Engineer: The target is a transcriptional regulator protein: MSDDVSKHPAQRIIRDKSFAKRMEVACENHPRAPSGHGRQKWVREQMAEVFHVKVSPEAVRKWFAGEARPRPKVMSQIARILEVDEAWLSLGIKPKSPPREQRKQNATAAGAVNLVAAMIQLSGGNIAFPEQDGPDLFAIVHGKQHNITVRIAEPQDKLTLSVPVNPNTLIAVLPTDRPTVYRFFRIPAETVERFGSNRGGYSELEIERRSNGVFVGEERLPEIHAFDNLEGSSNNSSAGYLHA

The starting design is a 72-residue minibinder: MSEDERAFLEMVLRQYLAFLEGMGEENGVDPRVVREYERELERLIEAGDLAAAVRVARQFLREVRRARAARQ

Predicted complex (target, then binder):
């Protein structure tokens, strides 16, 4: 029995298994990354070649083992090398698009999540960013816990969103004709159940922008303005579009 | 604060500014009060005093909550 000196206390402290898994998945799906052996060396070589950054073999080993996370700048560089979204790599928000389109879409999606979080914080709510796959954001608003999924919509009149089958709190973010100004809509879970097309692990939901509101089927979505209430309001929402 | 963080906060505050009229209407805030907050919030954002802008935004939310409670 190899016994007394082969165990080191530091090897048992904390592991981020979800991050380690995402590193593995990103490498498995990368067109040029080795399958299996040599991944760690390849990542080190790409960091040096592309960004002229020296990373120790031990640092890379810890990332793949879940024993450490890269610093934010290094995380961004790794995401670029692996051709995945930084928010997905760092936070576990699952991509739905090809890797190149994913990078553009996921930068916008990460911005939408951050905007929702900031609006909640301005309203006095508490937020946390999840470390695992699933919701994009945790929030406590008026003593209620929300597991929030955020989906940003394109500016088209009709579009399809990929959403959770049974979301806790689902917020659609729609751009306006004013740069940096968005509208926010609650999509109730029963709306997803009634109108969603179930694809096994997610639903596809069609959203339609009309002159008098934003709709799923014939159901008007409640709009969120004061993020101290994430249920939204449907009574006056049509009068408020692009008001400013 | 970094330049990126400052730009993001300004974007958030401009988002909030765009919502003031809707929040006031939905909750029965006097439109004159809403316009006063809109002018002051915009002035502070344009002046780059984003800390004061955050305080004004939070003060407006208190007006919304007061008006909401009063109307039943």
């Amino acid at each position: 029995m190899s016994d007394d000196v082969s165990k080191h206390p530091a090897q048992r402290i904390i592991r981020d298994k979800s991050f380690a898994k995402r590193m593995e998945v990103a490498c498995e799906n990368h067109p040029r990354a080795p399958s299996g052996h040599g991944r760690q060396k390849w990542v080190r070589e790409q960091m040096a070649e592309v960004f002229h950054v020296k990373v120790s073999p031990e640092a890379v080993r810890k990332w793949f083992a879940g024993e450490a996370r890269p610093r934010p700048k290094v995380m961004s560089q790794i995401a670029r090398i692996l051709e995945v979204d930084e928010a997905w790599l760092s936070l576990g928000i699952k991509p739905k698009s090809p890797p190149r389109e994913q990078r553009k879409q996921n930068a916008t999606a990460a911005g939408a999540v951050n905007l929702v979080a900031a609006m909640i914080q301005l309203s006095g709510g508490n937020i946390a960013f999840p470390e695992q796959d699933g919701p994009d954001l945790f929030a406590i608003v008026h003593g209620k816990q929300h597991n929030i999924t955020v989906r940003i919509a394109e500016p088209q009149d009709k579009l399809t969103l990929s959403v959770p089958v049974n979301p806790n709190t689902l917020i659609a973010v729609l751009p306006t004709d004013r740069p940096t100004v968005y509208r926010f809509f609650r999509i109730p879970a029963e709306t997803v159940e009634r109108f969603g097309s179930n694809r096994g692990g997610y639903s596809e939901l069609e959203i339609e922008r009309r002159s008098n509101g934003v709709f799923v089927g014939e159901e008007r979505l409640p709009e969120i303005h004061a993020f101290d209430n994430l249920e939204g309001s449907s009574n006056n929402s049509s009068a408020g579009y692009l008001h400013a | 604060m970094s330049e990126d963080e400052r730009a993001f906060l300004e974007m958030v505050l401009r988002q909030y500014l765009a919502f003031l009229e809707g929040m006031g209407e939905e909750n029965g805030v006097d439109p004159r009060v809403v316009r006063e907050y809109e002018r002051e919030l915009e002035r502070l954002i344009e002046a780059g005093d984003l800390a004061a802008a955050v305080r004004v935004a939070r003060q407006f939310l208190r007006e919304v909550r007061r008006a909401r409670a009063a109307r039943q």

Where do they meet?

Analyst: Binder helices 1 and 3 lie against a helical stretch of the target that includes L115, A118, M119, L122 and S123. The site extends to the strand residues Y182 and F184 and to loops carrying T180, V181, H225, A226 and D228. Residues we number above 100 are the target's, and the rest are the binder's. Every structure and binding outcome here is a computed prediction, not a measurement.

Engineer: Take R68K. R68, on helix 3, forms a salt bridge with D228. Is binding preserved in this variant?

Analyst: No, predicted binding is reduced, and the binder has no reliable pose. Lysine keeps the charge, so arginine's reach and broad guanidinium group may matter. The starting design remains the running best.

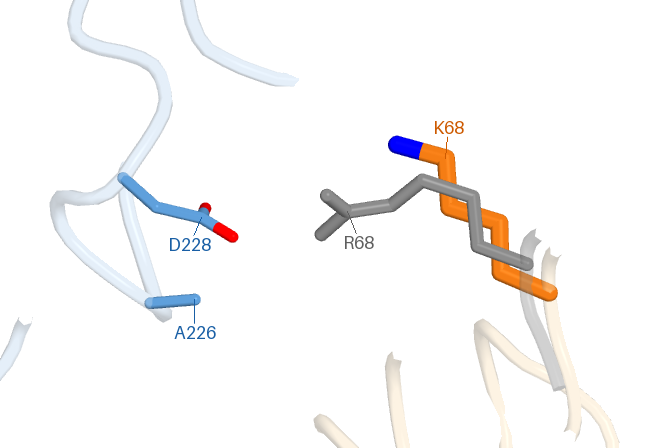
R68K near target A226 and D228, with the old side chain gray, the new one orange and the target's residues blue. Dashes in these pictures mark polar contacts in a single prediction; a bond that most other predictions lack is treated as absent in the text.

Engineer: Consider Q15M with R65K. Q15, on helix 1, rests against L115, M119, Y182 and F184 and hydrogen-bonds to the Y182 backbone. R65, on helix 3, bonds to the S123 backbone and pairs with D228. Does this variant outperform the running best?

Analyst: No, it is predicted to underperform, and its placement is uncertain. Methionine lacks glutamine's amide, and lysine may struggle to serve two partners, but the effects can't be separated.

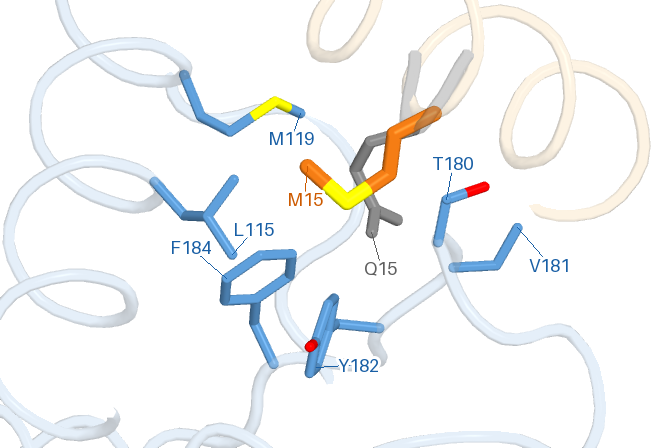
Q15M beside target L115, M119, Y182 and F184.

Engineer: What about Q15N with E63V? The first shortens that same glutamine, while E63, on helix 3, has no lasting target contact. Do they improve complementarity?

Analyst: Yes, modelled binding improves, and both mutations enter the running best. N15 keeps the Y182 backbone bond and now leans on V181, while V63 stays clear of the target. The shorter amide may fit better against the strand, though neither mutation can take the credit alone.

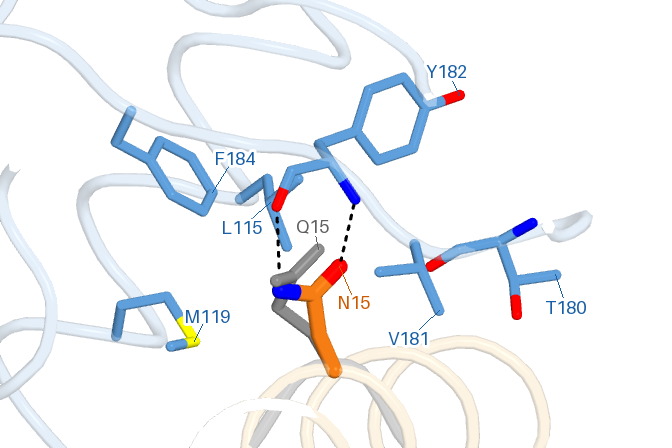
Q15N with target L115, M119, V181, Y182 and F184.

Engineer: V56, on helix 3, doesn't steadily touch the target. Is binding impaired by V56N?

Analyst: Yes, it is predicted to be impaired, so valine stays. N56 makes no steady contact either, leaving the contacts no explanation to offer. Asparagine might weaken the binder's own helix or packing.

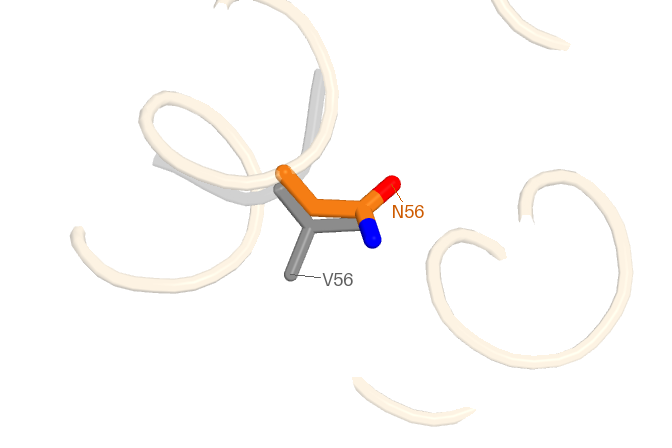
V56N, with no target residue close enough to be drawn.

Engineer: N15 touches V181 and bonds to the Y182 backbone. What's your verdict on N15M: a help, a hindrance or neither?

Analyst: A major hindrance to predicted binding, with no dependable pose. This time methionine is the only change. Its side chain can't substitute for an amide in hydrogen bonding, which suggests that greasy bulk is not enough here.

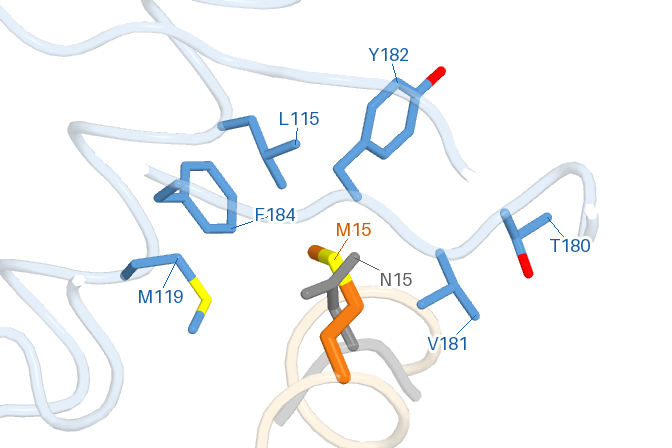
N15M near target V181, Y182 and F184.

Engineer: L61, on helix 3, sits against S123. Is binding preserved in the L61M variant?

Analyst: Preserved and greatly improved, in the prediction. M61 keeps S123 and also reaches D228. A longer, unbranched side chain probably fills space that leucine can't, beside the aspartate that R65 and R68 engage. This becomes the running best.

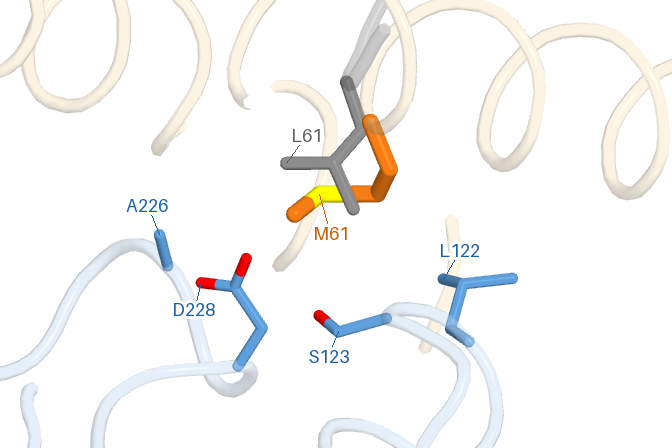
L61M with target L122, S123, A226 and D228.

Engineer: E26, on helix 1, hydrogen-bonds to H225 and lies against H225 and S233. Does the E26R variant outperform the running best?

Analyst: No, it is predicted to underperform badly. R26 loses H225 and only grazes N229. N15 adds contact with M119 and a bond to the T180 backbone, but L13 leaves L122, A18 leaves V181 and M23 leaves H225. Glutamate's carboxylate may hold this end of the helix by accepting a hydrogen bond from histidine, which arginine can't do.

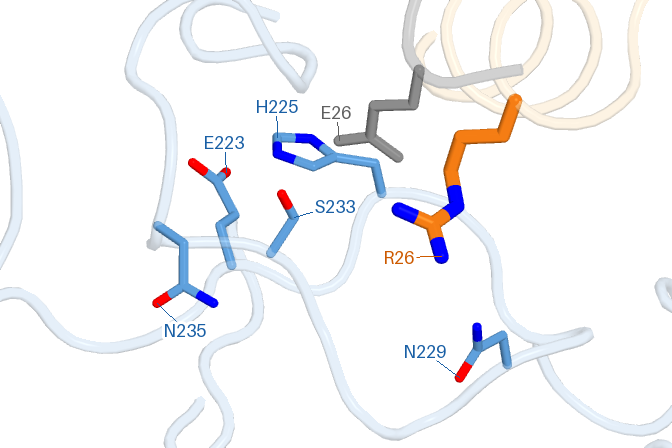
E26R near target H225, N229 and S233.

Engineer: M11, on helix 1, rests on T180. Does M11T improve complementarity?

Analyst: No, computed binding worsens sharply. T11 still touches T180, but L13 loses L122. The contacts only partly explain so large a drop. Short, beta-branched threonine may cover less surface and support the helix less well.

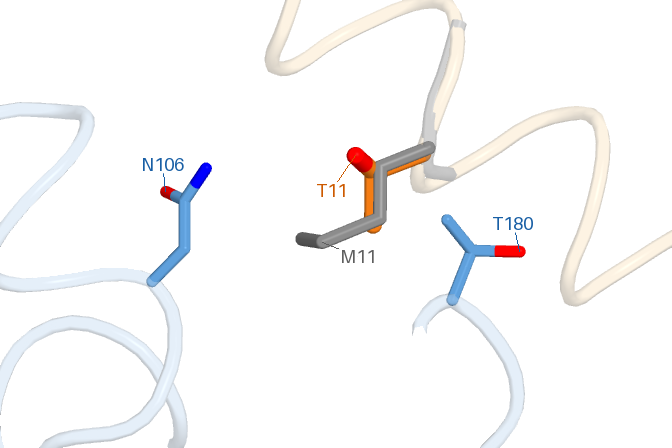
M11T near target N106 and T180, with the old binder laid onto the new pose.

Engineer: M23, also on helix 1, nestles against H225 and A226. Is binding impaired by M23Y?

Analyst: Yes, severely, according to the prediction. Y23 keeps A226 and hydrogen-bonds to D228, and N15 gains the T180 backbone bond. However, Y23 misses H225, while L13, Y16 and A18 lose L122, M119 and V181 respectively. The rigid ring probably shifts the helix, costing more than the new bonds return.

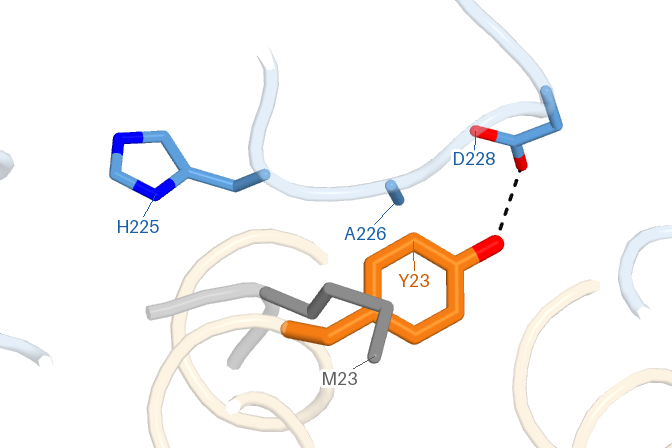
M23Y with target H225, A226 and D228.

Engineer: Back to E26 and its contacts with H225 and S233. Is E26N a help, a hindrance or neither?

Analyst: A strong hindrance to modelled binding. N26 turns to N235, touching it and hydrogen-bonding to it, while N15 picks up M119 and the T180 backbone. A shorter, neutral side chain seems unable to keep the H225 bond, and the new partners don't compensate.

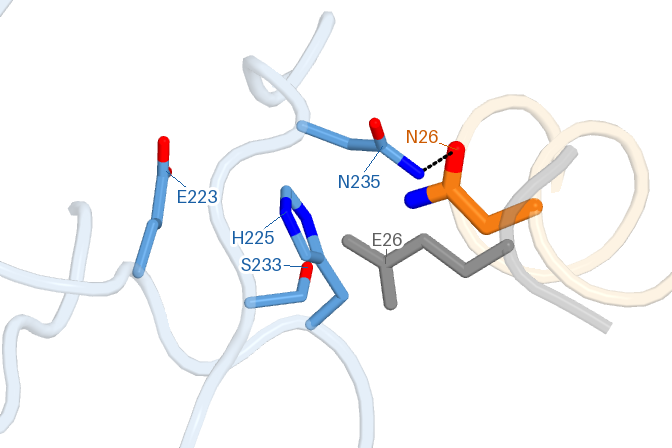
E26N near target H225, S233 and N235.

Engineer: Suppose E26N comes with Y16W. Y16, on helix 1, covers M119 and L122. Is binding preserved?

Analyst: No, it is predicted to fall steeply. W16 keeps both contacts and bonds to S123, while R65 loses its bond to that residue's backbone. N26 touches H225 without a hydrogen bond, and N15 gains L115 and the T180 backbone. Since E26N alone is already costly, we can only say that tryptophan doesn't rescue it.

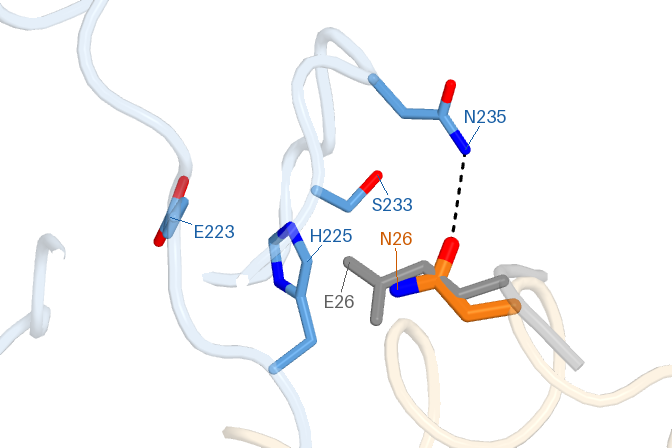
E26N, from the variant that also carries Y16W, near target H225, S233 and N235.

Engineer: Now F8M with E26K. F8, on helix 1, lies across N114, L115 and A118, and E26 has its H225 bond. Does this variant outperform the running best?

Analyst: No, it falls far short in predicted binding. M8 retains only N114, and K26 just brushes S233. L13 loses L122, M23 loses H225, and the salt bridge from R65 to D228 disappears. Losing either the broad aromatic face or the carboxylate could be responsible.

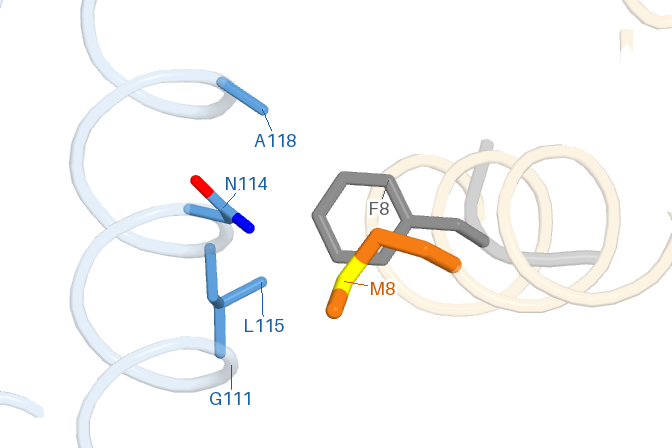
F8M beside target G111, N114, L115 and A118.

Engineer: E25, on helix 1, has no persistent target contact. Does E25K improve complementarity?

Analyst: No, predicted binding worsens. K25 doesn't engage the target either, so the contacts don't account for it. Reversing the charge might alter the local electrostatics.

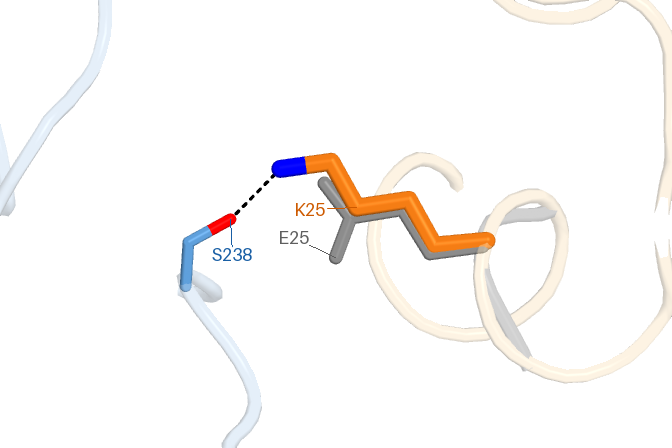
E25K near target S238, with the old binder laid onto the new pose.

Engineer: Return to N15, which meets V181 and the Y182 backbone. Is binding impaired by N15G?

Analyst: Yes, it is predicted to be heavily impaired, and no trustworthy pose emerges. Glycine removes the side chain and may loosen the helix. Together with the methionine result, this suggests that the amide helps position the binder.

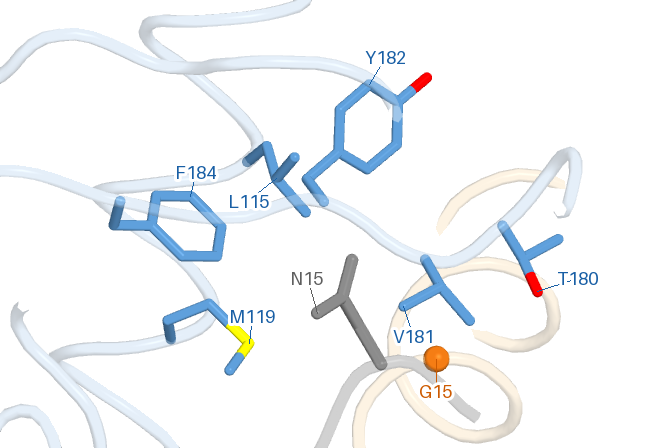
N15G near target V181, Y182 and F184.

Engineer: What's your verdict on Y16V with E25D? Y16 covers M119 and L122, while E25 has no steady partner on the target.

Analyst: A large hindrance, as modelled. V16 reaches only M119, and D25 remains unengaged. L13 and V54 both lose L122 and M61 loses D228, although E26 gains a bond to S233. Valine is probably too small to sustain the cluster around L122, but E25D may share the blame.

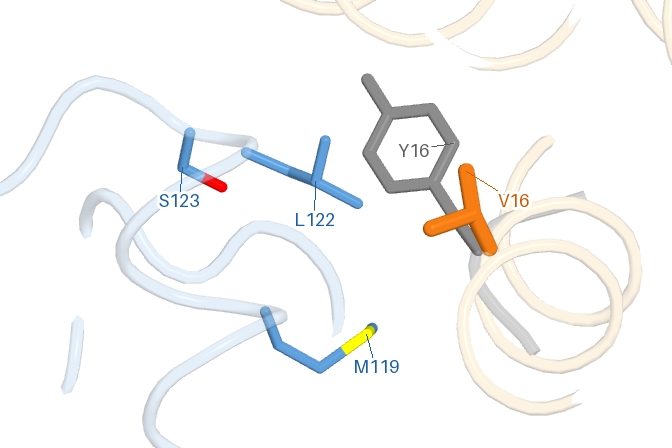
Y16V with target M119, L122 and S123.

Engineer: R68 has its salt bridge to D228. Is binding preserved in the R68Q variant?

Analyst: No, expected binding is much reduced. Q68 hardly reaches D228, and distant contacts go too: F8 with A118, L13 with L122 and M23 with H225. With lysine also unfavorable, this position seems to need arginine's shape as well as its charge.

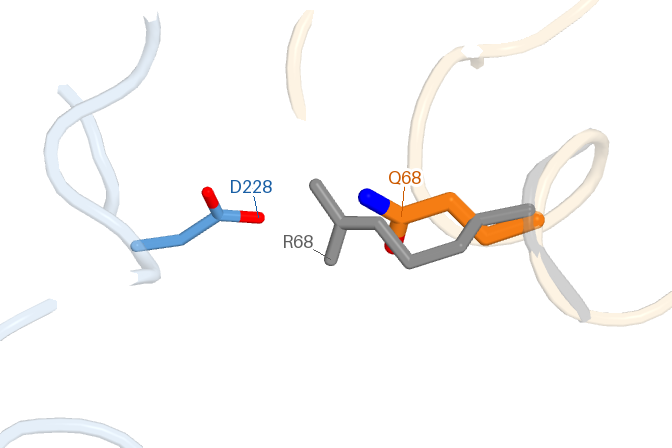
R68Q near target D228, with the old binder laid onto the new pose.

Engineer: G22, on helix 1, only skims H225. Does the G22P variant outperform the running best?

Analyst: Yes, it is predicted to outperform, and it becomes the running best. P22 sits against H225, so its ring probably supplies surface that glycine lacks. Proline often disrupts helices, so I wouldn't generalize beyond this spot.

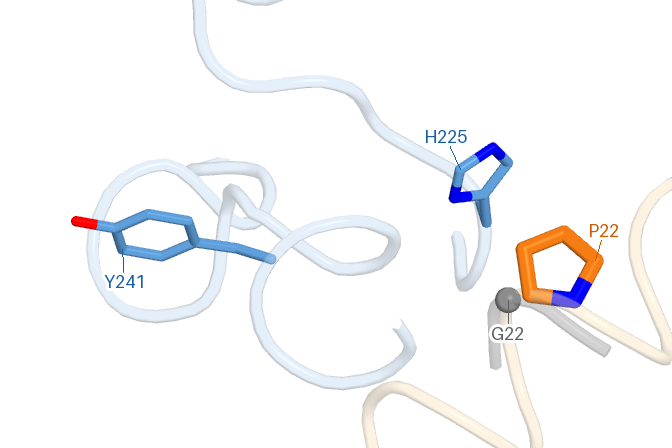
G22P with target H225 and Y241.

Engineer: Which design is best overall?

Analyst: The one carrying Q15N, G22P, L61M and E63V. Its interface is confidently modelled, and its predicted binding is far better than the starting design's.

Its sequence is: MSEDERAFLEMVLRNYLAFLEPMGEENGVDPRVVREYERELERLIEAGDLAAAVRVARQFMRVVRRARAARQ

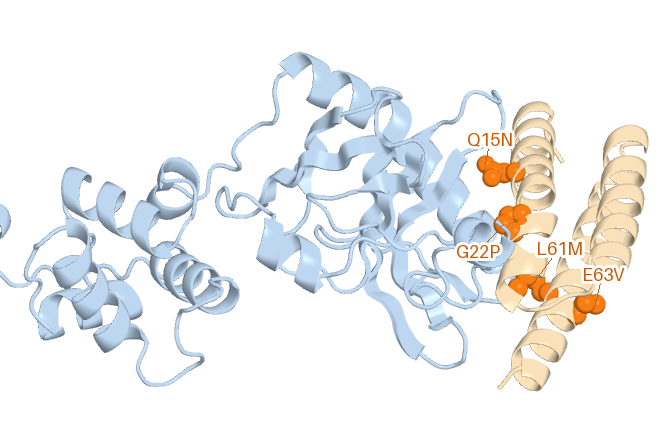
The final complex, with the target pale blue, the binder pale orange and the side chains that differ from the start as orange spheres.

Engineer: So what does this target want from a binder?

Analyst: The predictions favor a largely hydrophobic face held in place by specific polar contacts. F8, V12, L13, Y16, F19 and V54 cover the target's helical patch around A118, M119 and L122, and M11 covers T180. Position 15 favors an amide that bonds to the Y182 backbone. Around H225, the preferred set is a compact proline at 22, flexible methionine at 23 and glutamate at 26. On helix 3, methionine at 61 spans S123 and D228, the arginines at 65 and 68 pair with D228, and R58 bonds to the Q121 backbone.

The predictions argue against methionine or glycine at 15, threonine at 11, tyrosine at 23, basic residues or asparagine at 26, and lysine or glutamine at 68. Smaller side chains at 8 and 16 also look unfavorable, though they appear only alongside other mutations. Even positions off the interface, such as 25 and 56, need care, and a new hydrogen bond is a poor trade when it displaces existing contacts.